Scientist: The target is a putative endonuclease containing a URI domain, from Spongiibacter sp. IMCC21906, and the binder is a nanobody. Residues are numbered sequentially along each chain shown.

Target sequence: MKIAAIYILYDPSAGGRLYLDATADLQKRLWAHKHAPPNHAIRSLPEHTLVYYEILENMHQALMRKREIKQSGSHTNIRMIKQSNPEWRDLSAEIAKQAGAVHPNPLT

Starting binder sequence: EVQLVESGGGLVQTGDSLRLSCAASGSISIKYTAAWFRQAPGKQRELVARVYPSDETNYADFAKVRFTISRDTAKQTVYLQMSSLRPEDTAVYYCAVYYNIRRYWGQGTQVTVSS

Modelled complex:
Amino acid sequence: MKIAAIYILYDPSAGGRLYLDATADLQKRLWAHKHAPPNHAIRSLPEHTLVYYEILENMHQALMRKREIKQSGSHTNIRMIKQSNPEWRDLSAEIAKQAGAVHPNPLT
Amino acid sequence: EVQLVESGGGLVQTGDSLRLSCAASGSISIKYTAAWFRQAPGKQRELVARVYPSDETNYADFAKVRFTISRDTAKQTVYLQMSSLRPEDTAVYYCAVYYNIRRYWGQGTQVTVSS
Repeated sequence: MKIAAIYILYDPSAGGRLYLDATADLQKRLWAHKHAPPNHAIRSLPEHTLVYYEILENMHQALMRKREIKQSGSHTNIRMIKQSNPEWRDLSAEIAKQAGAVHPNPLT
Repeated sequence: EVQLVESGGGLVQTGDSLRLSCAASGSISIKYTAAWFRQAPGKQRELVARVYPSDETNYADFAKVRFTISRDTAKQTVYLQMSSLRPEDTAVYYCAVYYNIRRYWGQGTQVTVSS
């Protein structure tokens, strides 16, 4: 089962920019940010750090959540990261550990 | 190995309050998204409340005023405080935790609200 999420990437190569997006498949999207060729639809961020993510039931909920965060003001991303990941650690390792099978769930 | 164990359900009267608890055991962290769902007989399981890693919360319309989700990461426990209970709140209540990009469910606890 694909894992829908919102996530925030920190890109030190772009002067410390934060990138917020939603996806229907978190693992696939993170791989694409690392490895996408220059002309790909997904922005290439090979030096990024995954600093925040929320797992959601489906893509619709992920899109609604992204919209809610963007409407909450310019400092919301930083507040969310500081509350959940105050050391700004790269969370990619825990995503890689979870690369096992995901069984269907009747909630969606 | 991860287990979620709900407790605090039971038979109560209209207008009563209950606090449900969901204890996580094993190497799980409840610091990520946690939620409560419920399922009444013959109905689909539905979201009651969700808490994000940011500690922001999200509620179903029926729960917004009467229910509060919270968690205590030191005790590895997620709570649902239910107030002003009504017969239509009668259901099995399930805890869910999203850890390591997987969703874990508890066994459920029965809440029955009599008229």

The structures and binding effects we discuss are all computed; they may be plausible, but they are predictions and not measurements.

Scientist: First step, on the starting design. Give me a call on Tyr98 to Phe, in the binder's CDR3 loop: keep, cut, or indifferent?

Colleague: Indifferent; predicted binding is flat, so the starting design stays the current lead. Tyr98 rests against the target's Ile55, and Phe98 does the same. The swap removes a hydroxyl and keeps the aromatic ring, so the ring is probably what counts in this contact. Two small contacts elsewhere drop out, from the binder's Tyr32 to the target's Tyr53 and from the binder's Tyr52 to the target's Leu56, with no visible net cost.

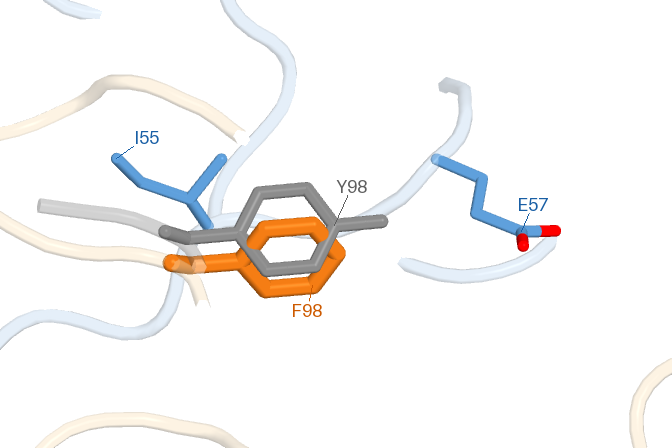
Close-up of Tyr98 to Phe, with the old side chain in gray, the new one in orange, and the target's Ile55 and Glu57 in blue. Only one of the repeated predictions is pictured each time, with dashes for its possible hydrogen bonds; a bond that most other predictions lack is treated as absent in the text.

Scientist: Next, CDR2. Does Ser54 to Lys impair binding of this binder to the target?

Colleague: Yes, binding is predicted to be impaired, and by a wide margin. The lead is unchanged. Ser54 sits against the target's Tyr52 and Met80, and its backbone hydrogen-bonds to that same Tyr52. With Lys54 the model gives no pose it trusts, so there are no new contacts to compare. One inference is that a small residue fits here and a long one doesn't.

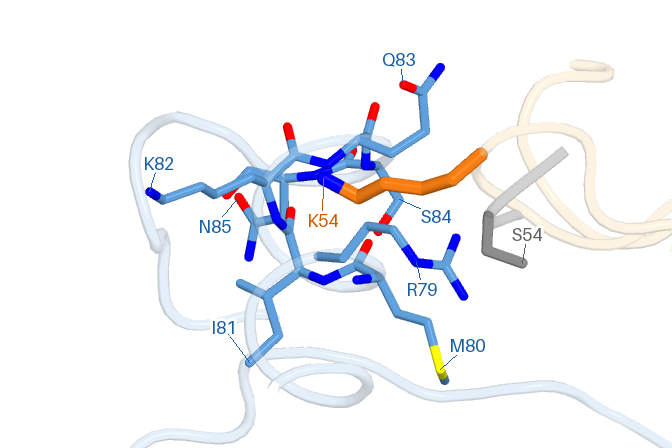
Close-up of Ser54 to Lys, the variant laid onto the earlier design's pose, with the target's Arg79, Met80, Ile81, Lys82, Gln83, Ser84 and Asn85.

Scientist: Same position, another long side chain. Would you expect Ser54 to Arg to help this binder engage the target?

Colleague: No, it is expected to hinder engagement severely, so the lead stands. The contacts at stake are the same: the serine's touch on the target's Tyr52 and Met80, and the backbone hydrogen bond to Tyr52. Again the variant has no reliable pose, so its contacts can't be read. Arg is also much larger than Ser, which fits the same tentative explanation.

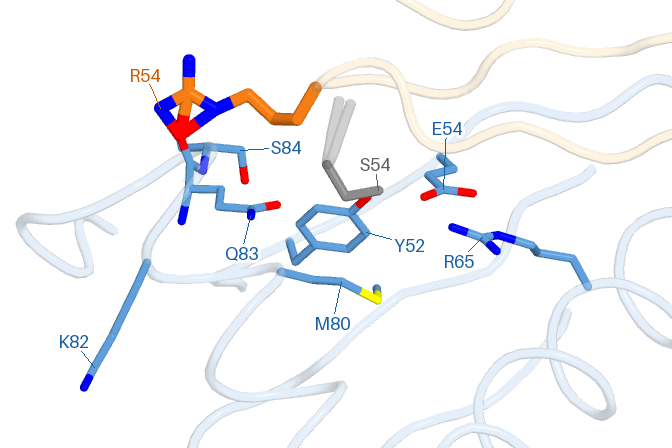
Close-up of Ser54 to Arg, with the target's Tyr52, Glu54, Arg65, Met80, Lys82, Gln83 and Ser84.

Scientist: Over to CDR1. If you can, please tell me: with the Lys31 to Met variant, does the binder become less sticky toward the target?

Colleague: No, it is predicted to be equally sticky, and the lead doesn't change. Lys31 has only a marginal contact with the target's Ser84. Met31, which is greasy and uncharged, reaches more: the target's Tyr52, Tyr53, Ser84 and Leu91. But the neighboring Tyr32 loses its hydrogen bond to the target's Glu94 and its contact with Tyr53. The gains and losses may simply offset each other.

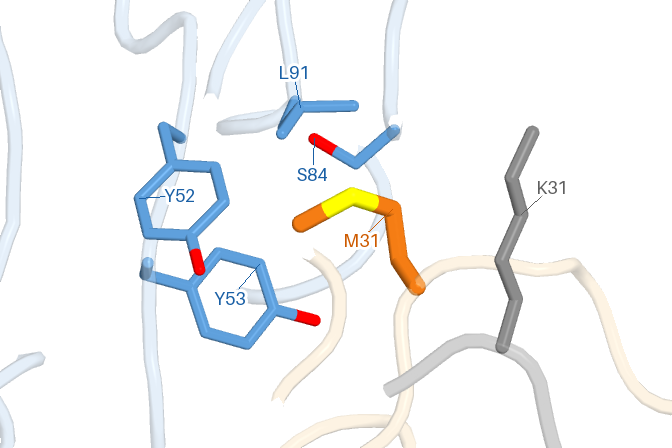
Close-up of Lys31 to Met, the old binder laid onto the new pose, with the target's Tyr52, Tyr53, Ser84 and Leu91.

Scientist: Now the middle of CDR3. Does the Asn100 to Pro variant still hold onto the target as well as before?

Colleague: Yes, and much better, according to the predictions. It becomes the current lead. Asn100 touches the target's Gln98 and hydrogen-bonds to it through its backbone. Pro100 gives up that bond but rests against both Glu94 and Gln98, while the backbones of its neighbors Tyr99 and Arg102 now hydrogen-bond to Gln98. Proline is rigid, so it may help hold the loop in a shape that suits this surface. Two minor contacts are lost: the binder's Tyr52 with the target's Leu56, and Ile101 with Gln27.

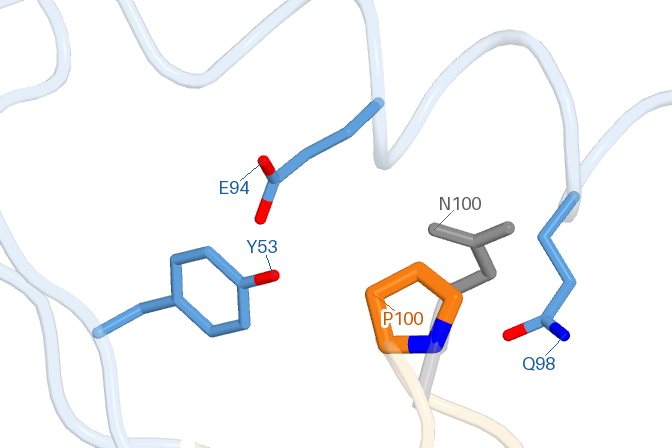
Close-up of Asn100 to Pro, with the target's Tyr53, Glu94 and Gln98.

Scientist: With Pro100 in place, go one residue along. Give me a call on Ile101 to Leu: keep, cut, or indifferent?

Colleague: Cut; predicted binding worsens, and the Pro100 design remains the lead. Ile101 sits among the target's Ile3, Tyr53, Ile55, Ile95 and Gln98, and its backbone hydrogen-bonds to Gln98. Leu101 touches all five and adds Gln27, but its own backbone bond and that of Arg102 disappear. Leu and Ile are equally greasy and equal in size but branch differently, so the shape of the side chain may matter here.

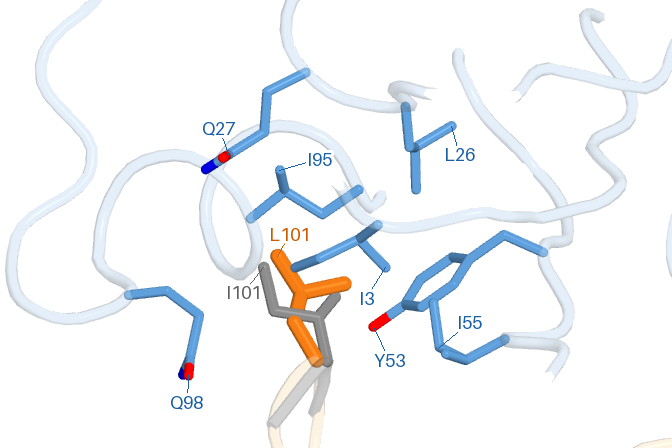
Close-up of Ile101 to Leu, with the target's Ile3, Leu26, Gln27, Tyr53, Ile55, Ile95 and Gln98.

Scientist: One further along CDR3, then. Does Arg102 to Gln impair binding of this binder to the target?

Colleague: No; binding is left intact in the predictions, and the lead stays put. Arg102 meets the target's Gln98 through a backbone hydrogen bond. Gln102 also hydrogen-bonds to Gln98 and rests against it, so the link to that residue survives the loss of positive charge. Elsewhere, Phe37 picks up a contact with the target's Glu57, and Ile101 loses its backbone bond to Gln98. Arginine's charge doesn't seem to be needed here.

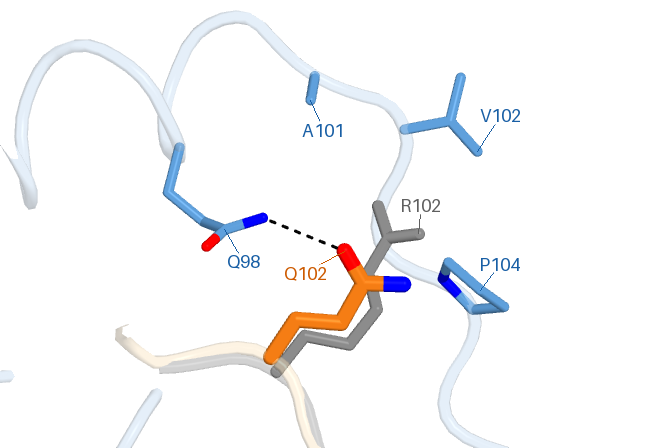
Close-up of Arg102 to Gln, with the target's Gln98, Ala101, Val102 and Pro104.

Scientist: This step has two swaps at once. Would you expect Glu56 to Ser, in CDR2, together with Ile101 to Leu to help this binder engage the target?

Colleague: No, the pair is expected to hinder engagement badly, and the lead is kept. Glu56 forms a salt bridge with the target's Arg65, though it also lies close to the like-charged Glu54. Ser56 has no charge and scarcely reaches Arg65. In CDR3, Leu101 keeps the greasy contacts of Ile101, but the backbone bonds from residues 99, 101 and 102 to Gln98 all vanish. Ile101 to Leu is already predicted to hurt alone; this step can't say how much Ser56 adds.

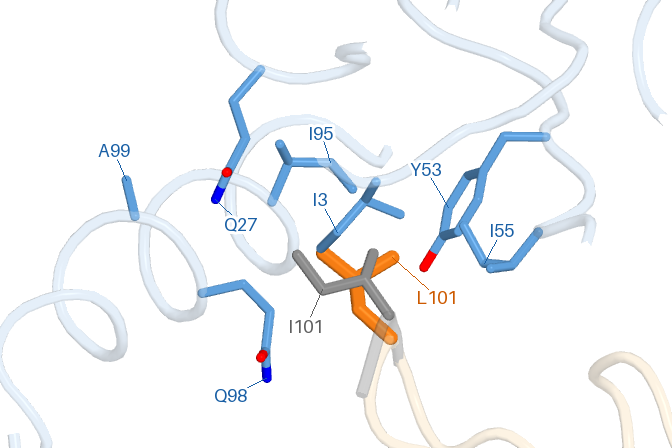
Close-up of Ile101 to Leu from the double variant, with the target's Ile3, Gln27, Tyr53, Ile55, Ile95, Gln98 and Ala99.

Scientist: Staying in CDR2, if you can, please tell me: with the Pro53 to Ile variant, does the binder become less sticky toward the target?

Colleague: Yes, far less sticky, by prediction. The lead holds. Pro53 rests against the target's Tyr52 and Glu54. Ile53 keeps Tyr52 but trades Glu54 for Ser84. The neighbors suffer too: Ser54 loses its backbone bond to the target's Tyr52, Asp55 its contact with Gln83, and Ile101 its backbone bond to Gln98. Isoleucine lacks proline's rigidity, so this stretch of CDR2 may no longer be held in place as well.

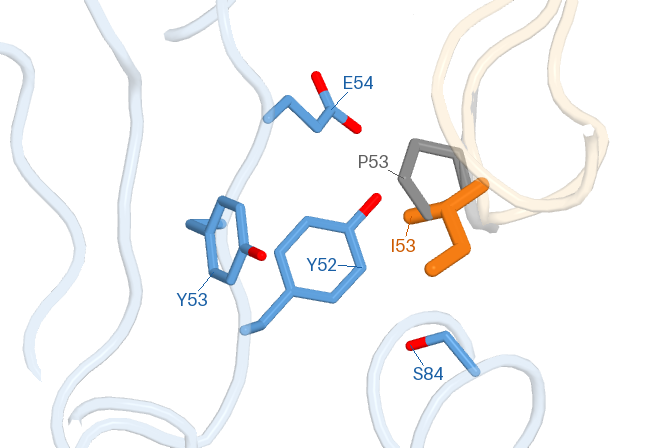
Close-up of Pro53 to Ile, with the target's Tyr52, Tyr53, Glu54 and Ser84.

Scientist: Now one half of that earlier pair, tested alone. Does the Glu56 to Ser variant still hold onto the target as well as before?

Colleague: No, it is predicted to hold on less well, so the lead is still the Pro100 design. The salt bridge from Glu56 to the target's Arg65 is gone, and Ser56 has little contact with that arginine. Asp55 also loses its touch on Gln83. New contacts from Arg102 to the target's Ala101 and from Trp105 to its Asn105 don't make up the difference. The likely reason is charge: a positive arginine favors a negative partner, and serine is neutral.

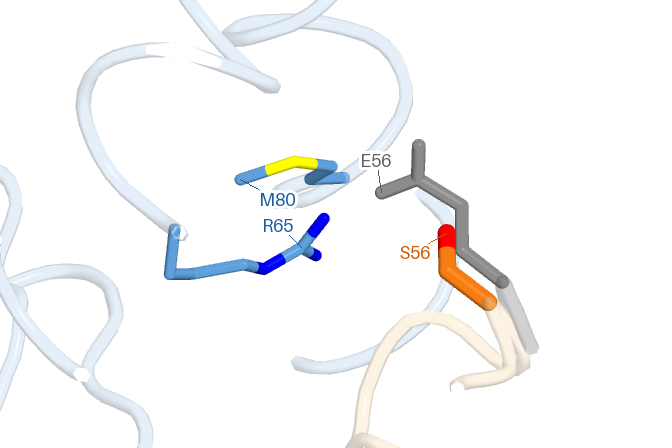
Close-up of Glu56 to Ser, with the target's Arg65 and Met80.

Scientist: What about keeping the charge but shortening the side chain? Give me a call on Glu56 to Asp: keep, cut, or indifferent?

Colleague: Keep; predicted binding improves, and this becomes the current lead, carrying both Pro100 and Asp56. Glu56 has a salt bridge with the target's Arg65 and an unfavorable like charge near Glu54. Asp56 forms salt bridges with both Arg65 and Arg79, and the clash of charges with Glu54 is no longer seen. The shorter acid probably suits this pair of arginines better. Phe37 also gains a contact with the target's Glu57, and the binder's Tyr52 one with Leu56.

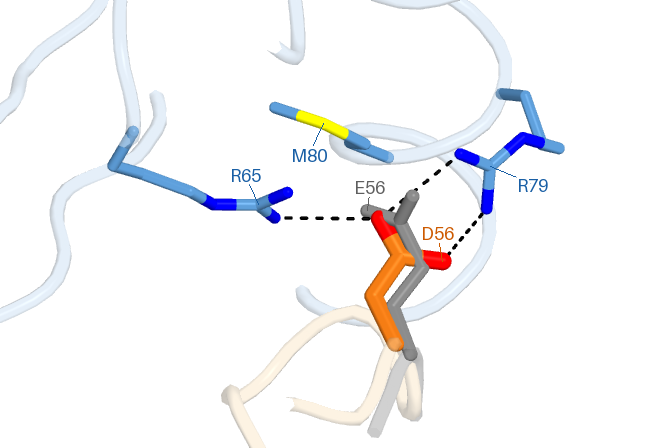
Close-up of Glu56 to Asp, with the target's Arg65, Arg79 and Met80.

Scientist: Back to position 54, on the new lead. Does Ser54 to Tyr impair binding of this binder to the target?

Colleague: Yes, predicted binding is heavily impaired, and the lead is unchanged. Here there is a pose to read. Tyr54 still touches the target's Tyr52 and Met80, and it adds contact and a hydrogen bond with Arg65. But it loses both of the serine's hydrogen bonds to the target's Tyr52, one of them from the backbone. Around it, Arg50 loses its bond to Gln61, Asp55 its bond to Gln83, and the binder's Tyr52 its contact with Leu56. The bulk of tyrosine probably disturbs the neighbors more than its new contacts repay.

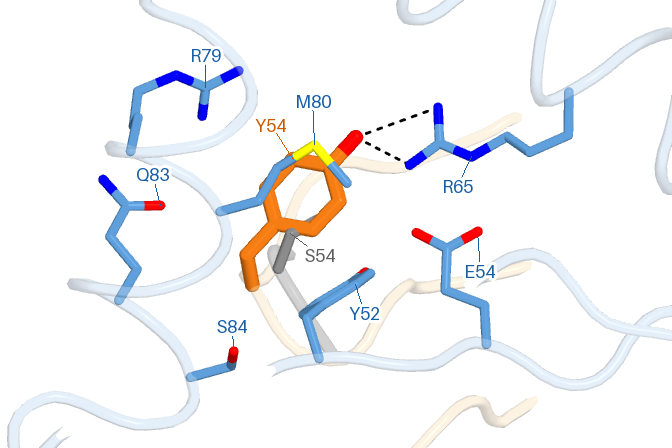
Close-up of Ser54 to Tyr, with the target's Tyr52, Glu54, Arg65, Arg79, Met80, Gln83 and Ser84.

Scientist: And a smaller, negative one, since the target has arginines close by? Would you expect Ser54 to Asp to help this binder engage the target?

Colleague: No, it is expected to hinder engagement strongly, so the lead stays. No trustworthy pose comes out, so the contacts can't explain the loss. What we know is what serine provides: two hydrogen bonds to the target's Tyr52, plus contact with Tyr52 and Met80. Aspartate is only a little larger, but it is charged. Positive, aromatic and negative replacements have now all failed in the predictions, so the sign of the charge can't be the whole story.

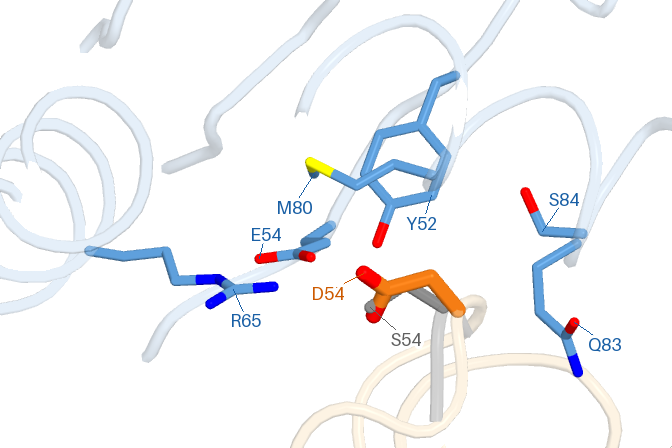
Close-up of Ser54 to Asp, with the target's Tyr52, Glu54, Arg65, Met80, Gln83 and Ser84.

Scientist: Another double, in CDR1 and CDR3. If you can, please tell me: with the Tyr32 to Phe plus Tyr98 to Met variant, does the binder become less sticky toward the target?

Colleague: Yes, less sticky in the model, and the lead is retained. Tyr32 touches the target's Tyr53 and Glu94 and hydrogen-bonds to Glu94; Phe32, without the hydroxyl, keeps only Tyr53. Met98 holds onto Ile55 and adds Glu57. The whole pose shifts: Lys31 gains a salt bridge with Glu94, while Tyr99 loses its backbone bond to Gln98. The lost hydroxyl at 32 may contribute, but with two swaps and a moved pose, neither can be blamed alone.

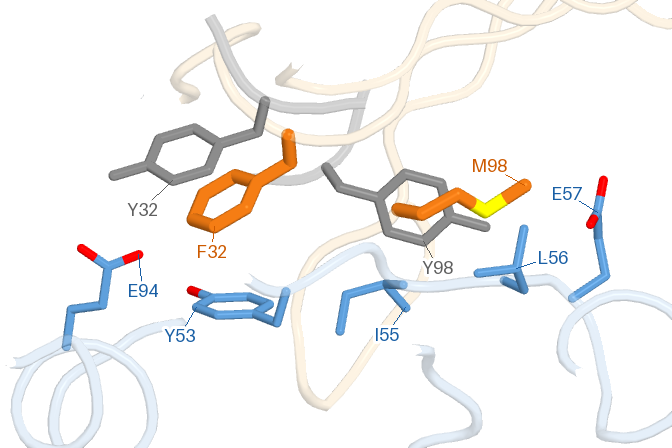
Close-up of Tyr32 to Phe and Tyr98 to Met, with the target's Tyr53, Ile55, Leu56, Glu57 and Glu94.

Scientist: A drastic change in CDR2 next. Does the Asp55 to Trp variant still hold onto the target as well as before?

Colleague: Yes, just as well, as far as the predictions go, and the lead is unaltered. Asp55 hydrogen-bonds to the target's Gln83. Trp55, large and aromatic, makes only slight contact there. Trp105 gains a contact with the target's Thr108, far along its chain. Losing the hydrogen bond without a penalty suggests that Asp55 contributes little to binding.

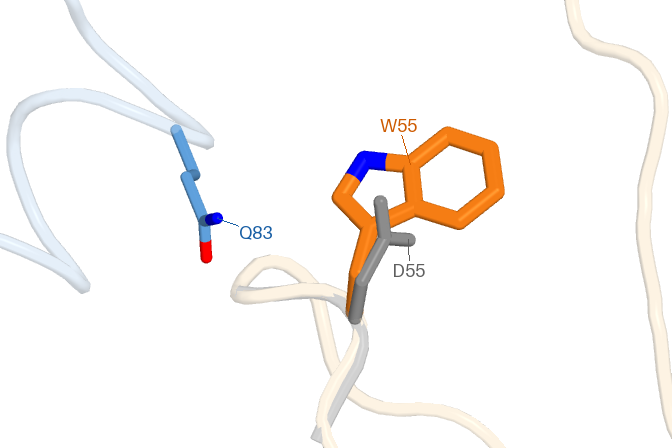
Close-up of Asp55 to Trp, with the target's Gln83.

Scientist: Let me repeat an earlier swap, now that Asp56 is in the lead. Give me a call on Ile101 to Leu: keep, cut, or indifferent?

Colleague: Cut; binding is again predicted to worsen, so Ile101 stays in the lead. It rests against the target's Tyr53, Ile55, Ile95 and Gln98, with a backbone bond to Gln98. Leu101 gains Ile3 and Gln27 but loses Tyr53, and the backbone bonds from residues 99, 101 and 102 to Gln98 all go. The two side chains still differ only in shape, so the earlier inference holds.

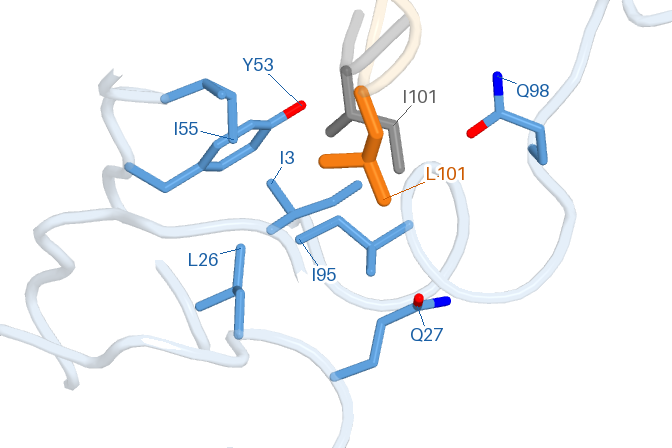
Close-up of Ile101 to Leu in the Asp56 background, with the target's Ile3, Leu26, Gln27, Tyr53, Ile55, Ile95 and Gln98.

Scientist: One more double: Asn58 to Ser in CDR2 and Tyr99 to Ser in CDR3. Does this pair impair binding of this binder to the target?

Colleague: No, it improves predicted binding by a large margin, and it becomes the current lead. Residue 58 has no steady contact with the target as Asn or as Ser. Tyr99 gives a backbone bond to Gln98; Ser99 loses it and only grazes Ile55. The gains come from a shifted pose: Lys31 forms a salt bridge with the target's Glu94, Thr33 hydrogen-bonds to the backbone of Ile55, and Arg50 touches Leu56. Tyr32 gives up Glu94 in exchange. A smaller residue at 99 may let the loop settle differently, but the swaps came together, so neither earns the credit.

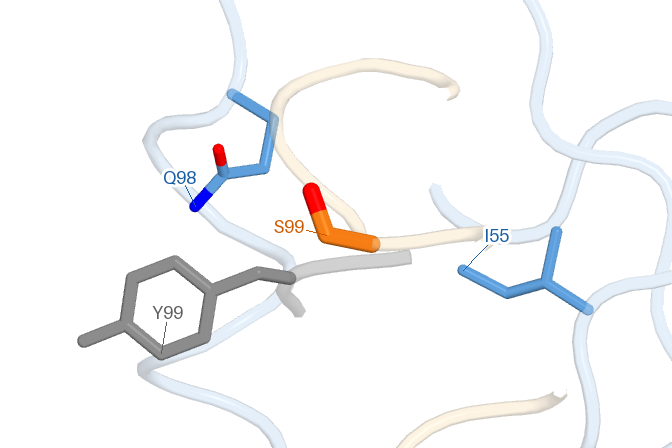
Close-up of Tyr99 to Ser, with the target's Ile55 and Gln98.

Scientist: So where does that leave the design?

Colleague: That last lead is the best overall, predicted to bind far better than the start. It carries four swaps: Glu56 to Asp, Asn58 to Ser, Tyr99 to Ser and Asn100 to Pro.

Final binder sequence: EVQLVESGGGLVQTGDSLRLSCAASGSISIKYTAAWFRQAPGKQRELVARVYPSDDTSYADFAKVRFTISRDTAKQTVYLQMSSLRPEDTAVYYCAVYSPIRRYWGQGTQVTVSS

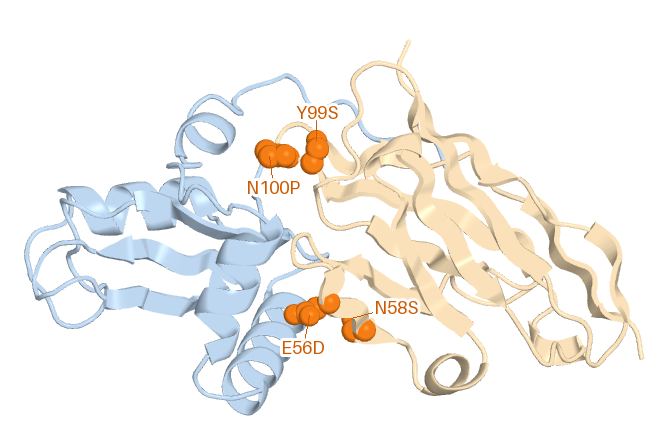
The whole final complex, with the target in pale blue, the binder in pale orange, and the side chains that differ from the start as orange spheres.

Scientist: What does this target want from a binder, then?

Colleague: In CDR2, the predictions favor a small serine at 54, against the target's Tyr52 and Met80; all four replacements tried there cost heavily. They favor proline over isoleucine at 53, and a negative side chain at 56 to face Arg65 and Arg79, with aspartate ahead of glutamate and neutral serine behind both.

In CDR3, they favor proline at 100 and isoleucine over leucine at 101, near Ile55, Ile95 and Gln98. An aromatic residue at 98 looks sound, since Phe matches Tyr; Met was tried only alongside another swap, so its effect is unclear. Serines at 58 and 99 are favored only as a pair.

Positions 55 and 102 look tolerant. So does 31, though its lysine pairs with Glu94 in the final pose, and methionine wasn't retried there. Arg50 and Arg103 both contact the target's Glu57 in that pose, which suits their positive charge, but neither was varied.

What to avoid, on these predictions, is bulk or charge at 54, loss of the negative charge at 56, and leucine at 101.